Interviewer: The surface this nanobody covers is mostly helical, a mix of charged and nonpolar side chains on a bacterial antibiotic biosynthesis monooxygenase.

The target is: MSQIAIIVEFQLEPGKQAQFEKLIRAHAERSLKEEKGCLRFEVLQAIDSDGSLIADCIWLTELYESAEAVKEHEDSPRMPILGEAIGSLVANKRLIKAAII

The starting nanobody, numbered sequentially along its chain, is: EVQLVESGGGLVQAGGSLRLSCVASGIDIDDDFMAWYRQPPGNERDWVATIDGSDTDYADSVKGRFTVSRDNAKNTLYLQMNSLEPEDTATYYCWDYEEMIWGQGTLVTVSS

Predicted structure:
């Protein structure tokens, strides 16, 4: 019954951030609207310690009510289709999954 | 059933032009977030152009040469491709965000 956080760091290909943001904001909004177990989904522009923007680096922070809710999100038919739409926009991806304690 | 069907692909010489069509059925595409992608042989799908309502945006490699548009009366999305280069050779796909679907694709081959 632990809530699950997911944190994703995307490094984007040059010139791709506008398209990526449009896709991922729409995905975030739809996840929050349609998935009862999705409690929070934020799209973040990376910044350095001085508050300056770090170009081409976008983070997601997601919170799910349970591991079961994460599985429902990950198994959504939308996920592979979104993956195809963002694939060439992303140079690197790092995903962390963690339980709230 | 919702479908997107692309057409207008073919063989064209470098410097030439083609217009691709994507006919939608089962939905109205008015103001939908839609895009054109392309898949060069042996590579992943790569973004080409987006239309969202009246806003358009393009990948750097096609800016100034390609134009995305839509005709609501014909429920059709278009991609006008000018000044074609061999690097534009790919299967071109229409995509609709709301329905989360791709079309079947239309092949464009640009010969030198």

How do they meet?

Designer: The binder's CDR loops and framework lie across two target stretches, Lys16 to Arg30 and Arg78 to Ser88. Every structure and outcome here is computed, and none is measured.

Interviewer: Each trial alters the best design so far, the baseline. Which binds more strongly, D57E or the start?

Designer: The variant is predicted to be stronger and becomes the baseline. In CDR2, Asp57 only grazes target Ala18, while Glu57 rests against it, probably thanks to its extra methylene.

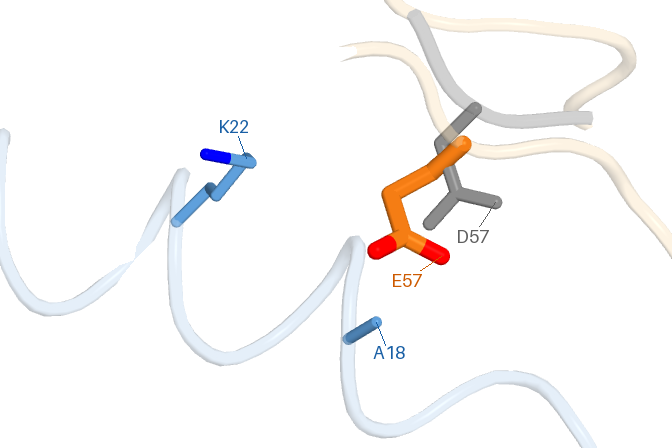
D57E near target Ala18 and Lys22, with the old side chain gray, the new one orange and target residues blue. Each close-up shows one of several predicted models, with close polar atoms joined by dashes; the description keeps to bonds found in a majority of the models.

Interviewer: If F33M were built, would it beat the baseline?

Designer: Probably not; it is predicted to fall far short. Phe33 in CDR1 lies against target Lys22 and Leu23, while methionine keeps only Lys22. Binder Tyr97 also shifts from target Ala26 to Leu23, so the cost may extend beyond one position.

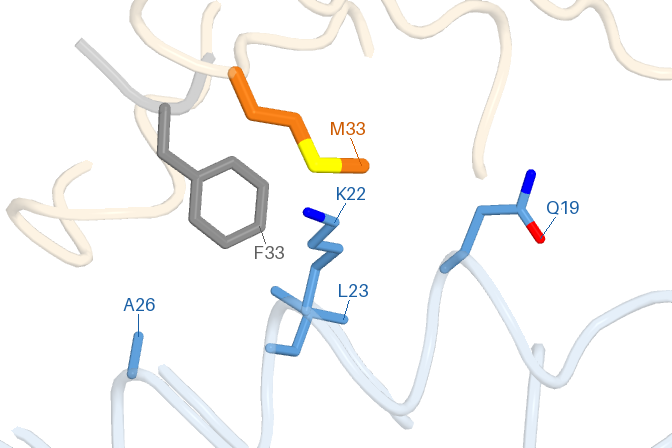
F33M beside target Gln19, Lys22, Leu23 and Ala26.

Interviewer: Does T50H with Y97R gain or lose affinity?

Designer: It loses much of its predicted affinity. CDR2 gives up Thr50's hydrogen bond to target Gln19, and CDR3 loses Tyr97's bonds to the backbone of target Ala26 and His27. The binder sits differently, with Arg97 pairing with target Asp75 but close to the like-charged Lys71.

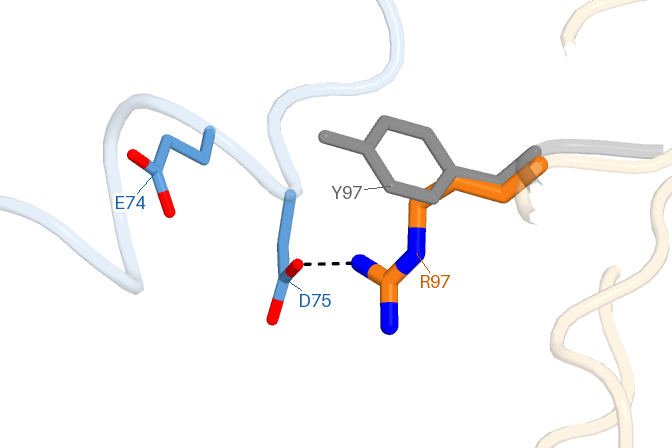
Y97R near target Glu74 and Asp75, with the old binder laid onto the new pose.

Interviewer: Does D52I with Y97R improve binding?

Designer: No, modelled binding is far worse. Isoleucine cannot keep the salt bridge from Asp52 in CDR2 to target Lys22, and Arg97 again finds target Asp75 in a different pose. Either mutation could be responsible.

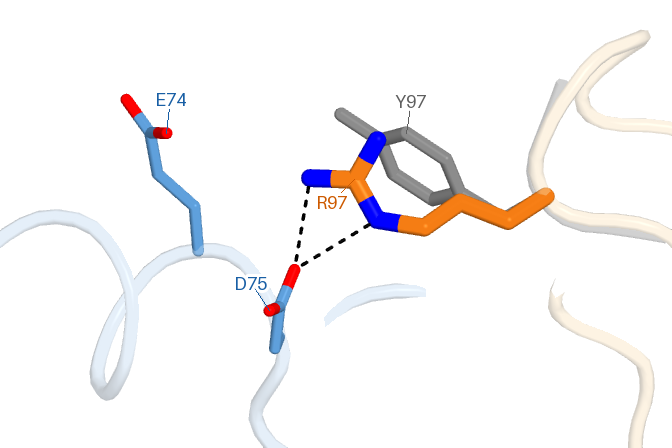
Y97R with target Glu74 and Asp75, the old binder overlaid on the new pose.

Interviewer: Would you expect F33W to help engagement?

Designer: No, I expect it to hinder engagement severely. The larger ring may not fit where Phe33 meets target Lys22 and Leu23, but the variant's placement is too uncertain to tell.

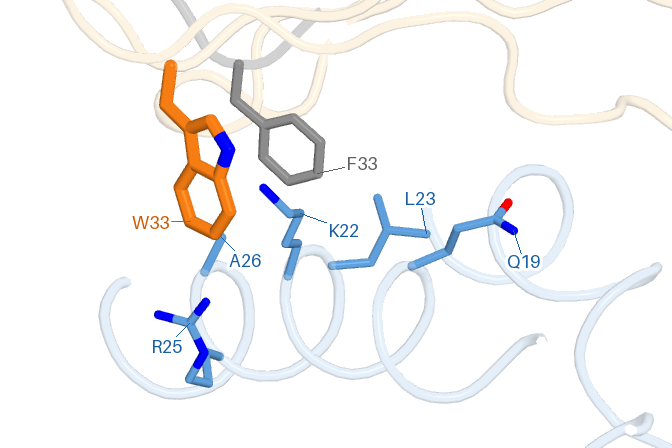
F33W among target Gln19, Lys22, Leu23, Arg25 and Ala26.

Interviewer: How does E57K with Y97F rank against the baseline?

Designer: The baseline is predicted to bind far more strongly. One mutation reverses the charge beside target Ala18, and the other removes the hydroxyl that bonds to the target's backbone. No reliable pose emerges, and this trial cannot separate their effects.

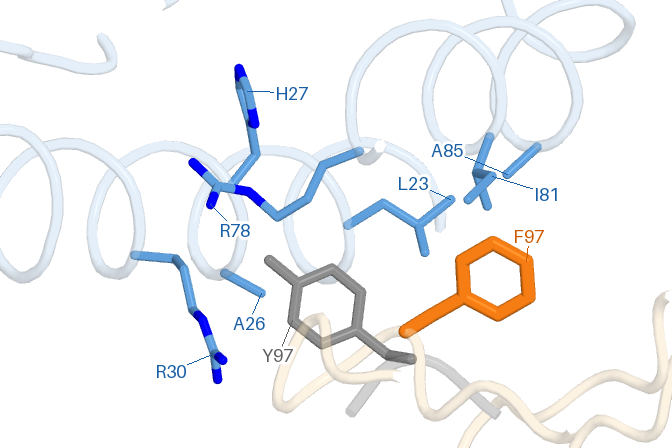
Y97F with target residues including Leu23, Ala26, His27 and Arg30.

Interviewer: Would a D52N variant outdo the baseline?

Designer: Probably not; it falls far behind in the prediction, with no dependable pose. Asparagine keeps aspartate's size but drops its charge, suggesting that the salt bridge to target Lys22 matters.

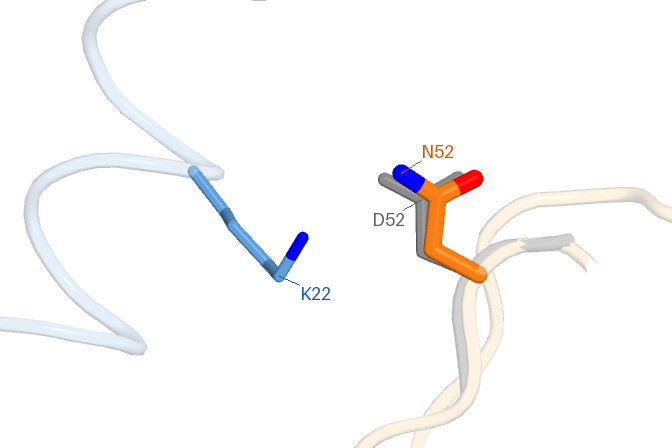
D52N near target Lys22, with the variant laid onto the earlier pose.

Interviewer: What happens to affinity with I29S and F33R?

Designer: Predicted affinity drops steeply, and the binder's position becomes uncertain. Ile29 in CDR1 has no lasting target contact, though it might support the loop. Arg33 replaces a ring with positive charge near target Lys22, which may repel it.

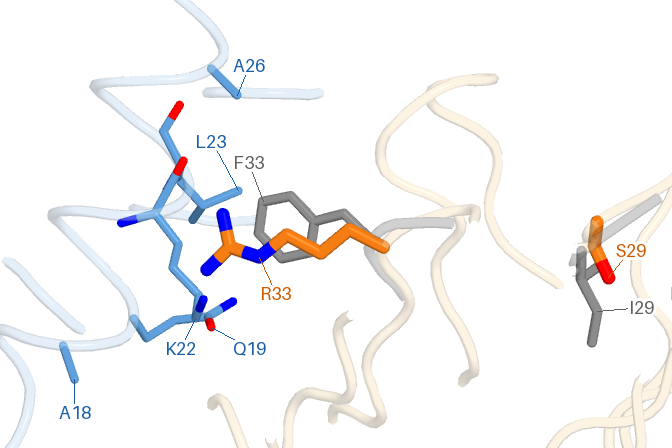
F33R and I29S laid onto the earlier pose, with target residues including Lys22 and Leu23.

Interviewer: Does Y97F alone make it bind better?

Designer: No, predicted binding is worse. Phe97 touches target Leu23 and Ala26 but gives up the backbone hydrogen bonds and the packing against Arg30. For this ring, the new contact apparently does not repay those losses.

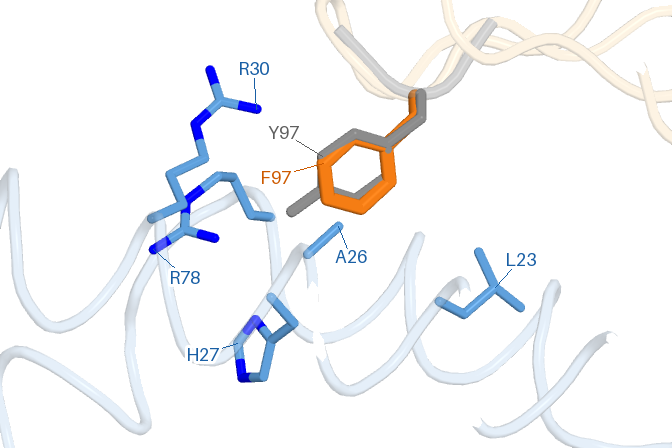
Y97F beside target Leu23, Ala26, His27, Arg30 and Arg78.

Interviewer: Should D55K with Y97D help the binder engage?

Designer: No, it is expected to be a major hindrance. Asp55 in CDR2 just brushes target Lys22, where lysine could be repelled, and Asp97 lacks the ring that covers target Ala26 and Arg30. Without a trustworthy pose, both explanations are tentative.

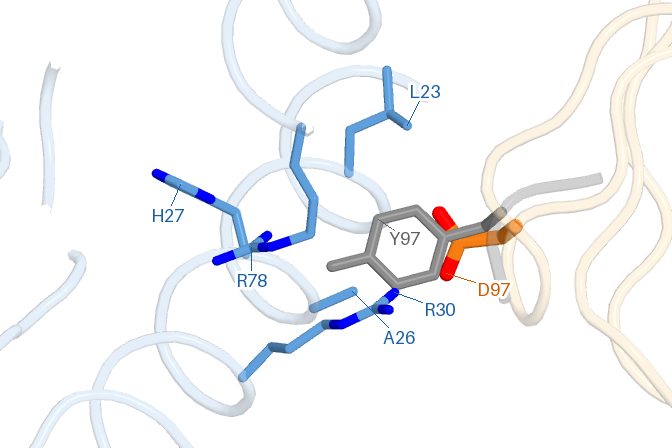
Y97D laid onto the earlier pose, with target residues including Ala26, His27 and Arg30.

Interviewer: Which is stronger, W95M or the baseline?

Designer: The baseline, by a wide predicted margin. Trp95 in CDR3 spans target Leu23 and Ala85, whereas methionine reaches only Ala85. Its neighbours shift too, perhaps adding to the cost: Tyr97 loses its bond to target Ala26, and Met100 leaves target Leu82.

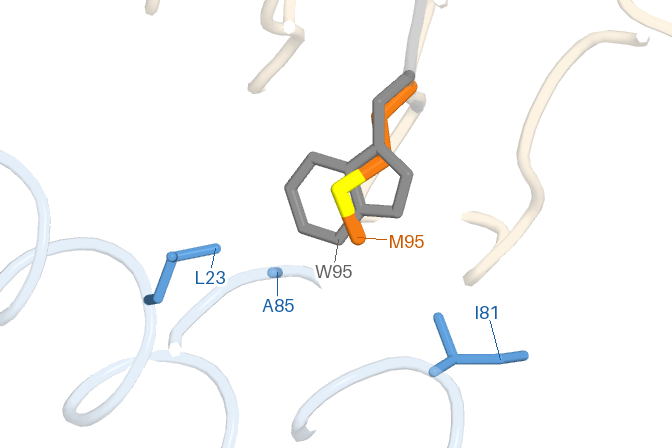
W95M with target Leu23, Ile81 and Ala85.

Interviewer: If built, would W95F with Y97L beat the baseline?

Designer: Most likely yes, according to the prediction, and both join Glu57 in the baseline. Phe95 keeps target Ala85 and releases Leu23. Leu97 lacks tyrosine's hydroxyl bonds, but covers target Leu23 and Ala26 while its backbone bonds to Arg30. Framework Arg45 gains a salt bridge to target Glu84, as Asp46 loses one to target Lys16. The two nonpolar replacements may fit well together, but neither can be credited alone.

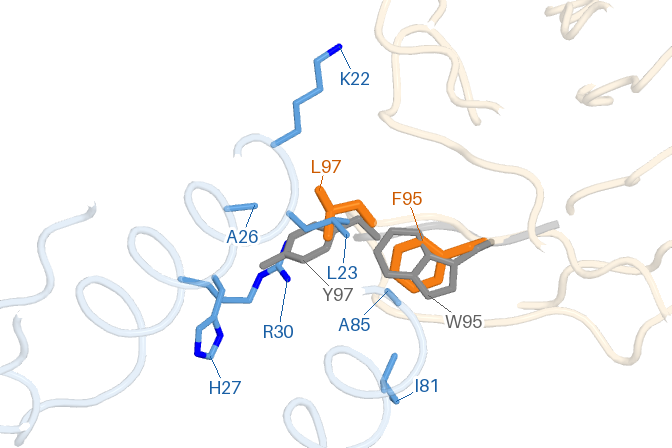
Y97L and W95F with target residues including Leu23, Ala26, Arg30 and Ala85.

Interviewer: Does E98V gain or lose affinity?

Designer: It loses heavily in computed affinity, and no convincing pose remains. Glu98 in CDR3 bonds to target Arg30 through its backbone, which valine also has, so that contact does not explain the result. Its charge or influence on loop shape may matter.

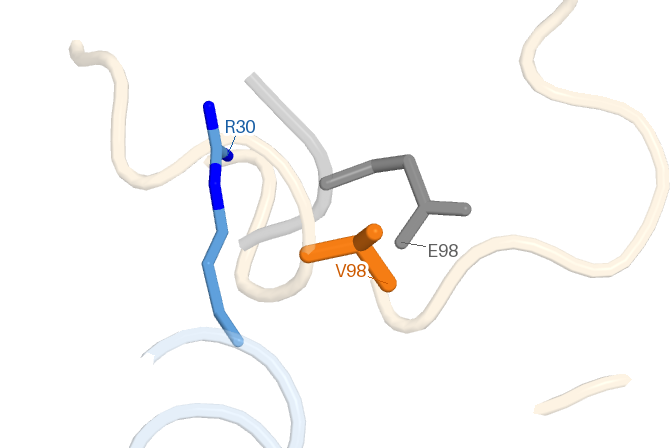
E98V beside target Arg30.

Interviewer: Does binding go up with F33R and L97Y?

Designer: No, predicted binding falls sharply. Arg33 only skims target Lys22 and Ala26, losing phenylalanine's packing and bringing like charges together. The restored Tyr97 meets target Gln19, Lys22 and Leu23, without Leu97's backbone bond to Arg30. Either change could contribute.

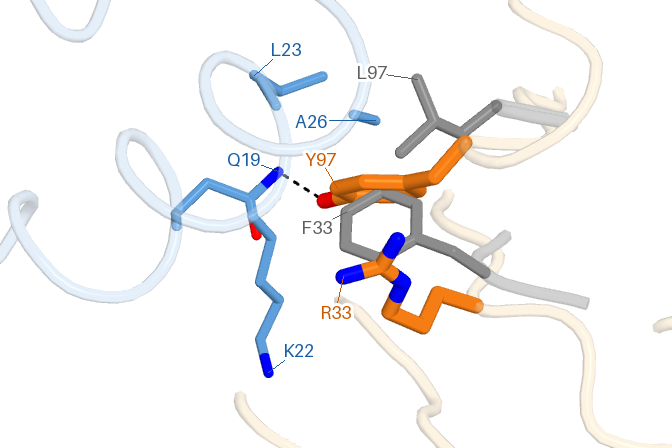
L97Y and F33R with target Gln19, Lys22, Leu23 and Ala26.

Interviewer: Would you expect F33D with L97I to help?

Designer: Yes, it is predicted to help, and both enter the baseline. Asp33 trades ring packing for a salt bridge to target Lys22. Ile97 leaves target Ala26 and Arg30 to lie against Lys22 and Leu23. Binder Thr50 and Asp52 also close around that lysine, and Phe95 reaches target Leu23. Charge pairing may pay off here because other residues cover the leucine, though neither mutation is tested alone.

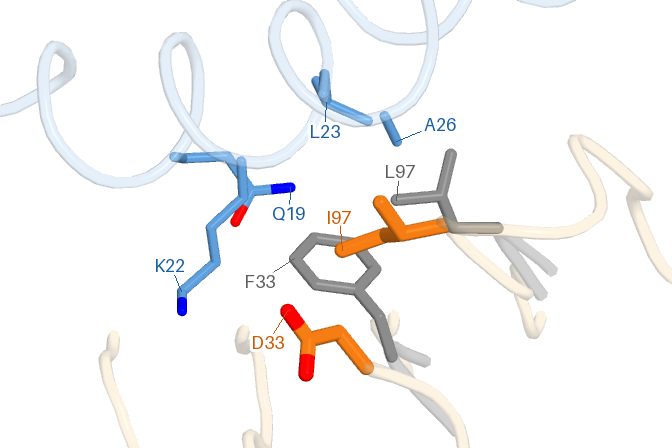
L97I and F33D with target Gln19, Lys22, Leu23 and Ala26.

Interviewer: Which binds more strongly, M100E or the baseline?

Designer: Neither; they are predicted to be about equivalent, so Met100 stays. This CDR3 methionine contacts target His27, Arg78, Ile81 and Leu82. Glutamate gains a hydrogen bond to His27 and a salt bridge to Arg78 but leaves Ile81 and Leu82, seemingly an even exchange.

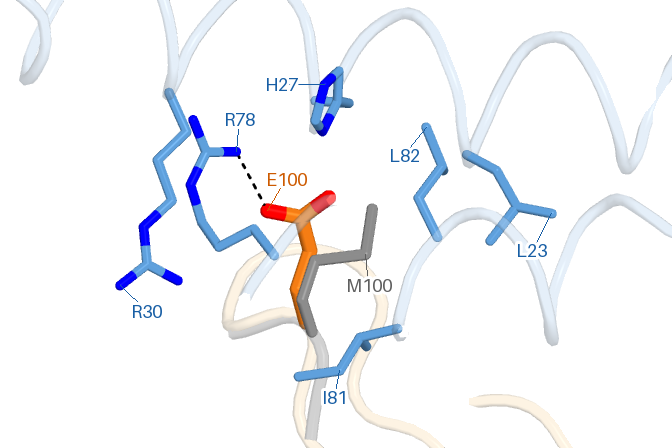
M100E with target residues including His27, Arg78, Ile81 and Leu82.

Interviewer: Which design is best overall?

Designer: The one carrying F33D, D57E, W95F and Y97I. It has a confidently modelled interface and is predicted to bind far better than the start.

Its sequence is: EVQLVESGGGLVQAGGSLRLSCVASGIDIDDDDMAWYRQPPGNERDWVATIDGSDTEYADSVKGRFTVSRDNAKNTLYLQMNSLEPEDTATYYCFDIEEMIWGQGTLVTVSS

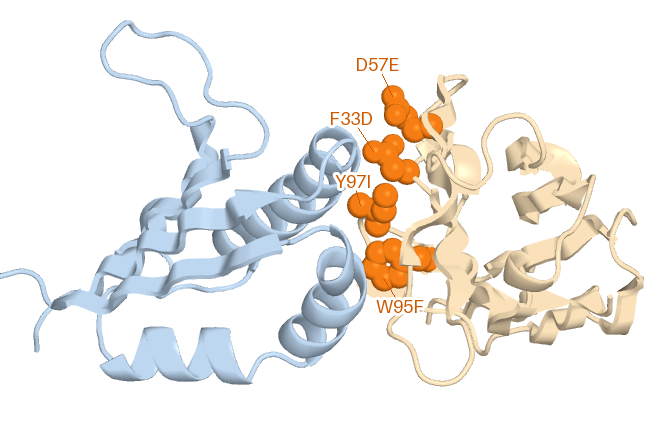
The whole final complex, with the target pale blue, the binder pale orange and side chains that differ from the start as orange spheres.

Interviewer: What does this target want from a binder?

Designer: The predictions favor acidic side chains at binder positions 33 and 52 around target Lys22, and glutamate at 57. They also favor nonpolar cover for target Leu23, Ile81 and Ala85, supplied by Phe95, Ile97 and framework Trp102. Binder Tyr37, Trp47 and Thr50 offer hydrogen bonds to target Gln19, Arg45 pairs with target Glu84, and the backbones of Glu98 and Glu99 hold target Arg30. Position 100 accepts methionine or glutamate.

They disfavor neutralizing Asp52, valine at 98, methionine at 95, and methionine or tryptophan at 33. Every variant adding lysine or arginine to the loops also fares far worse, although each carries a second mutation. Positions 33, 95 and 97 are best considered together, since they share the job of covering target Leu23.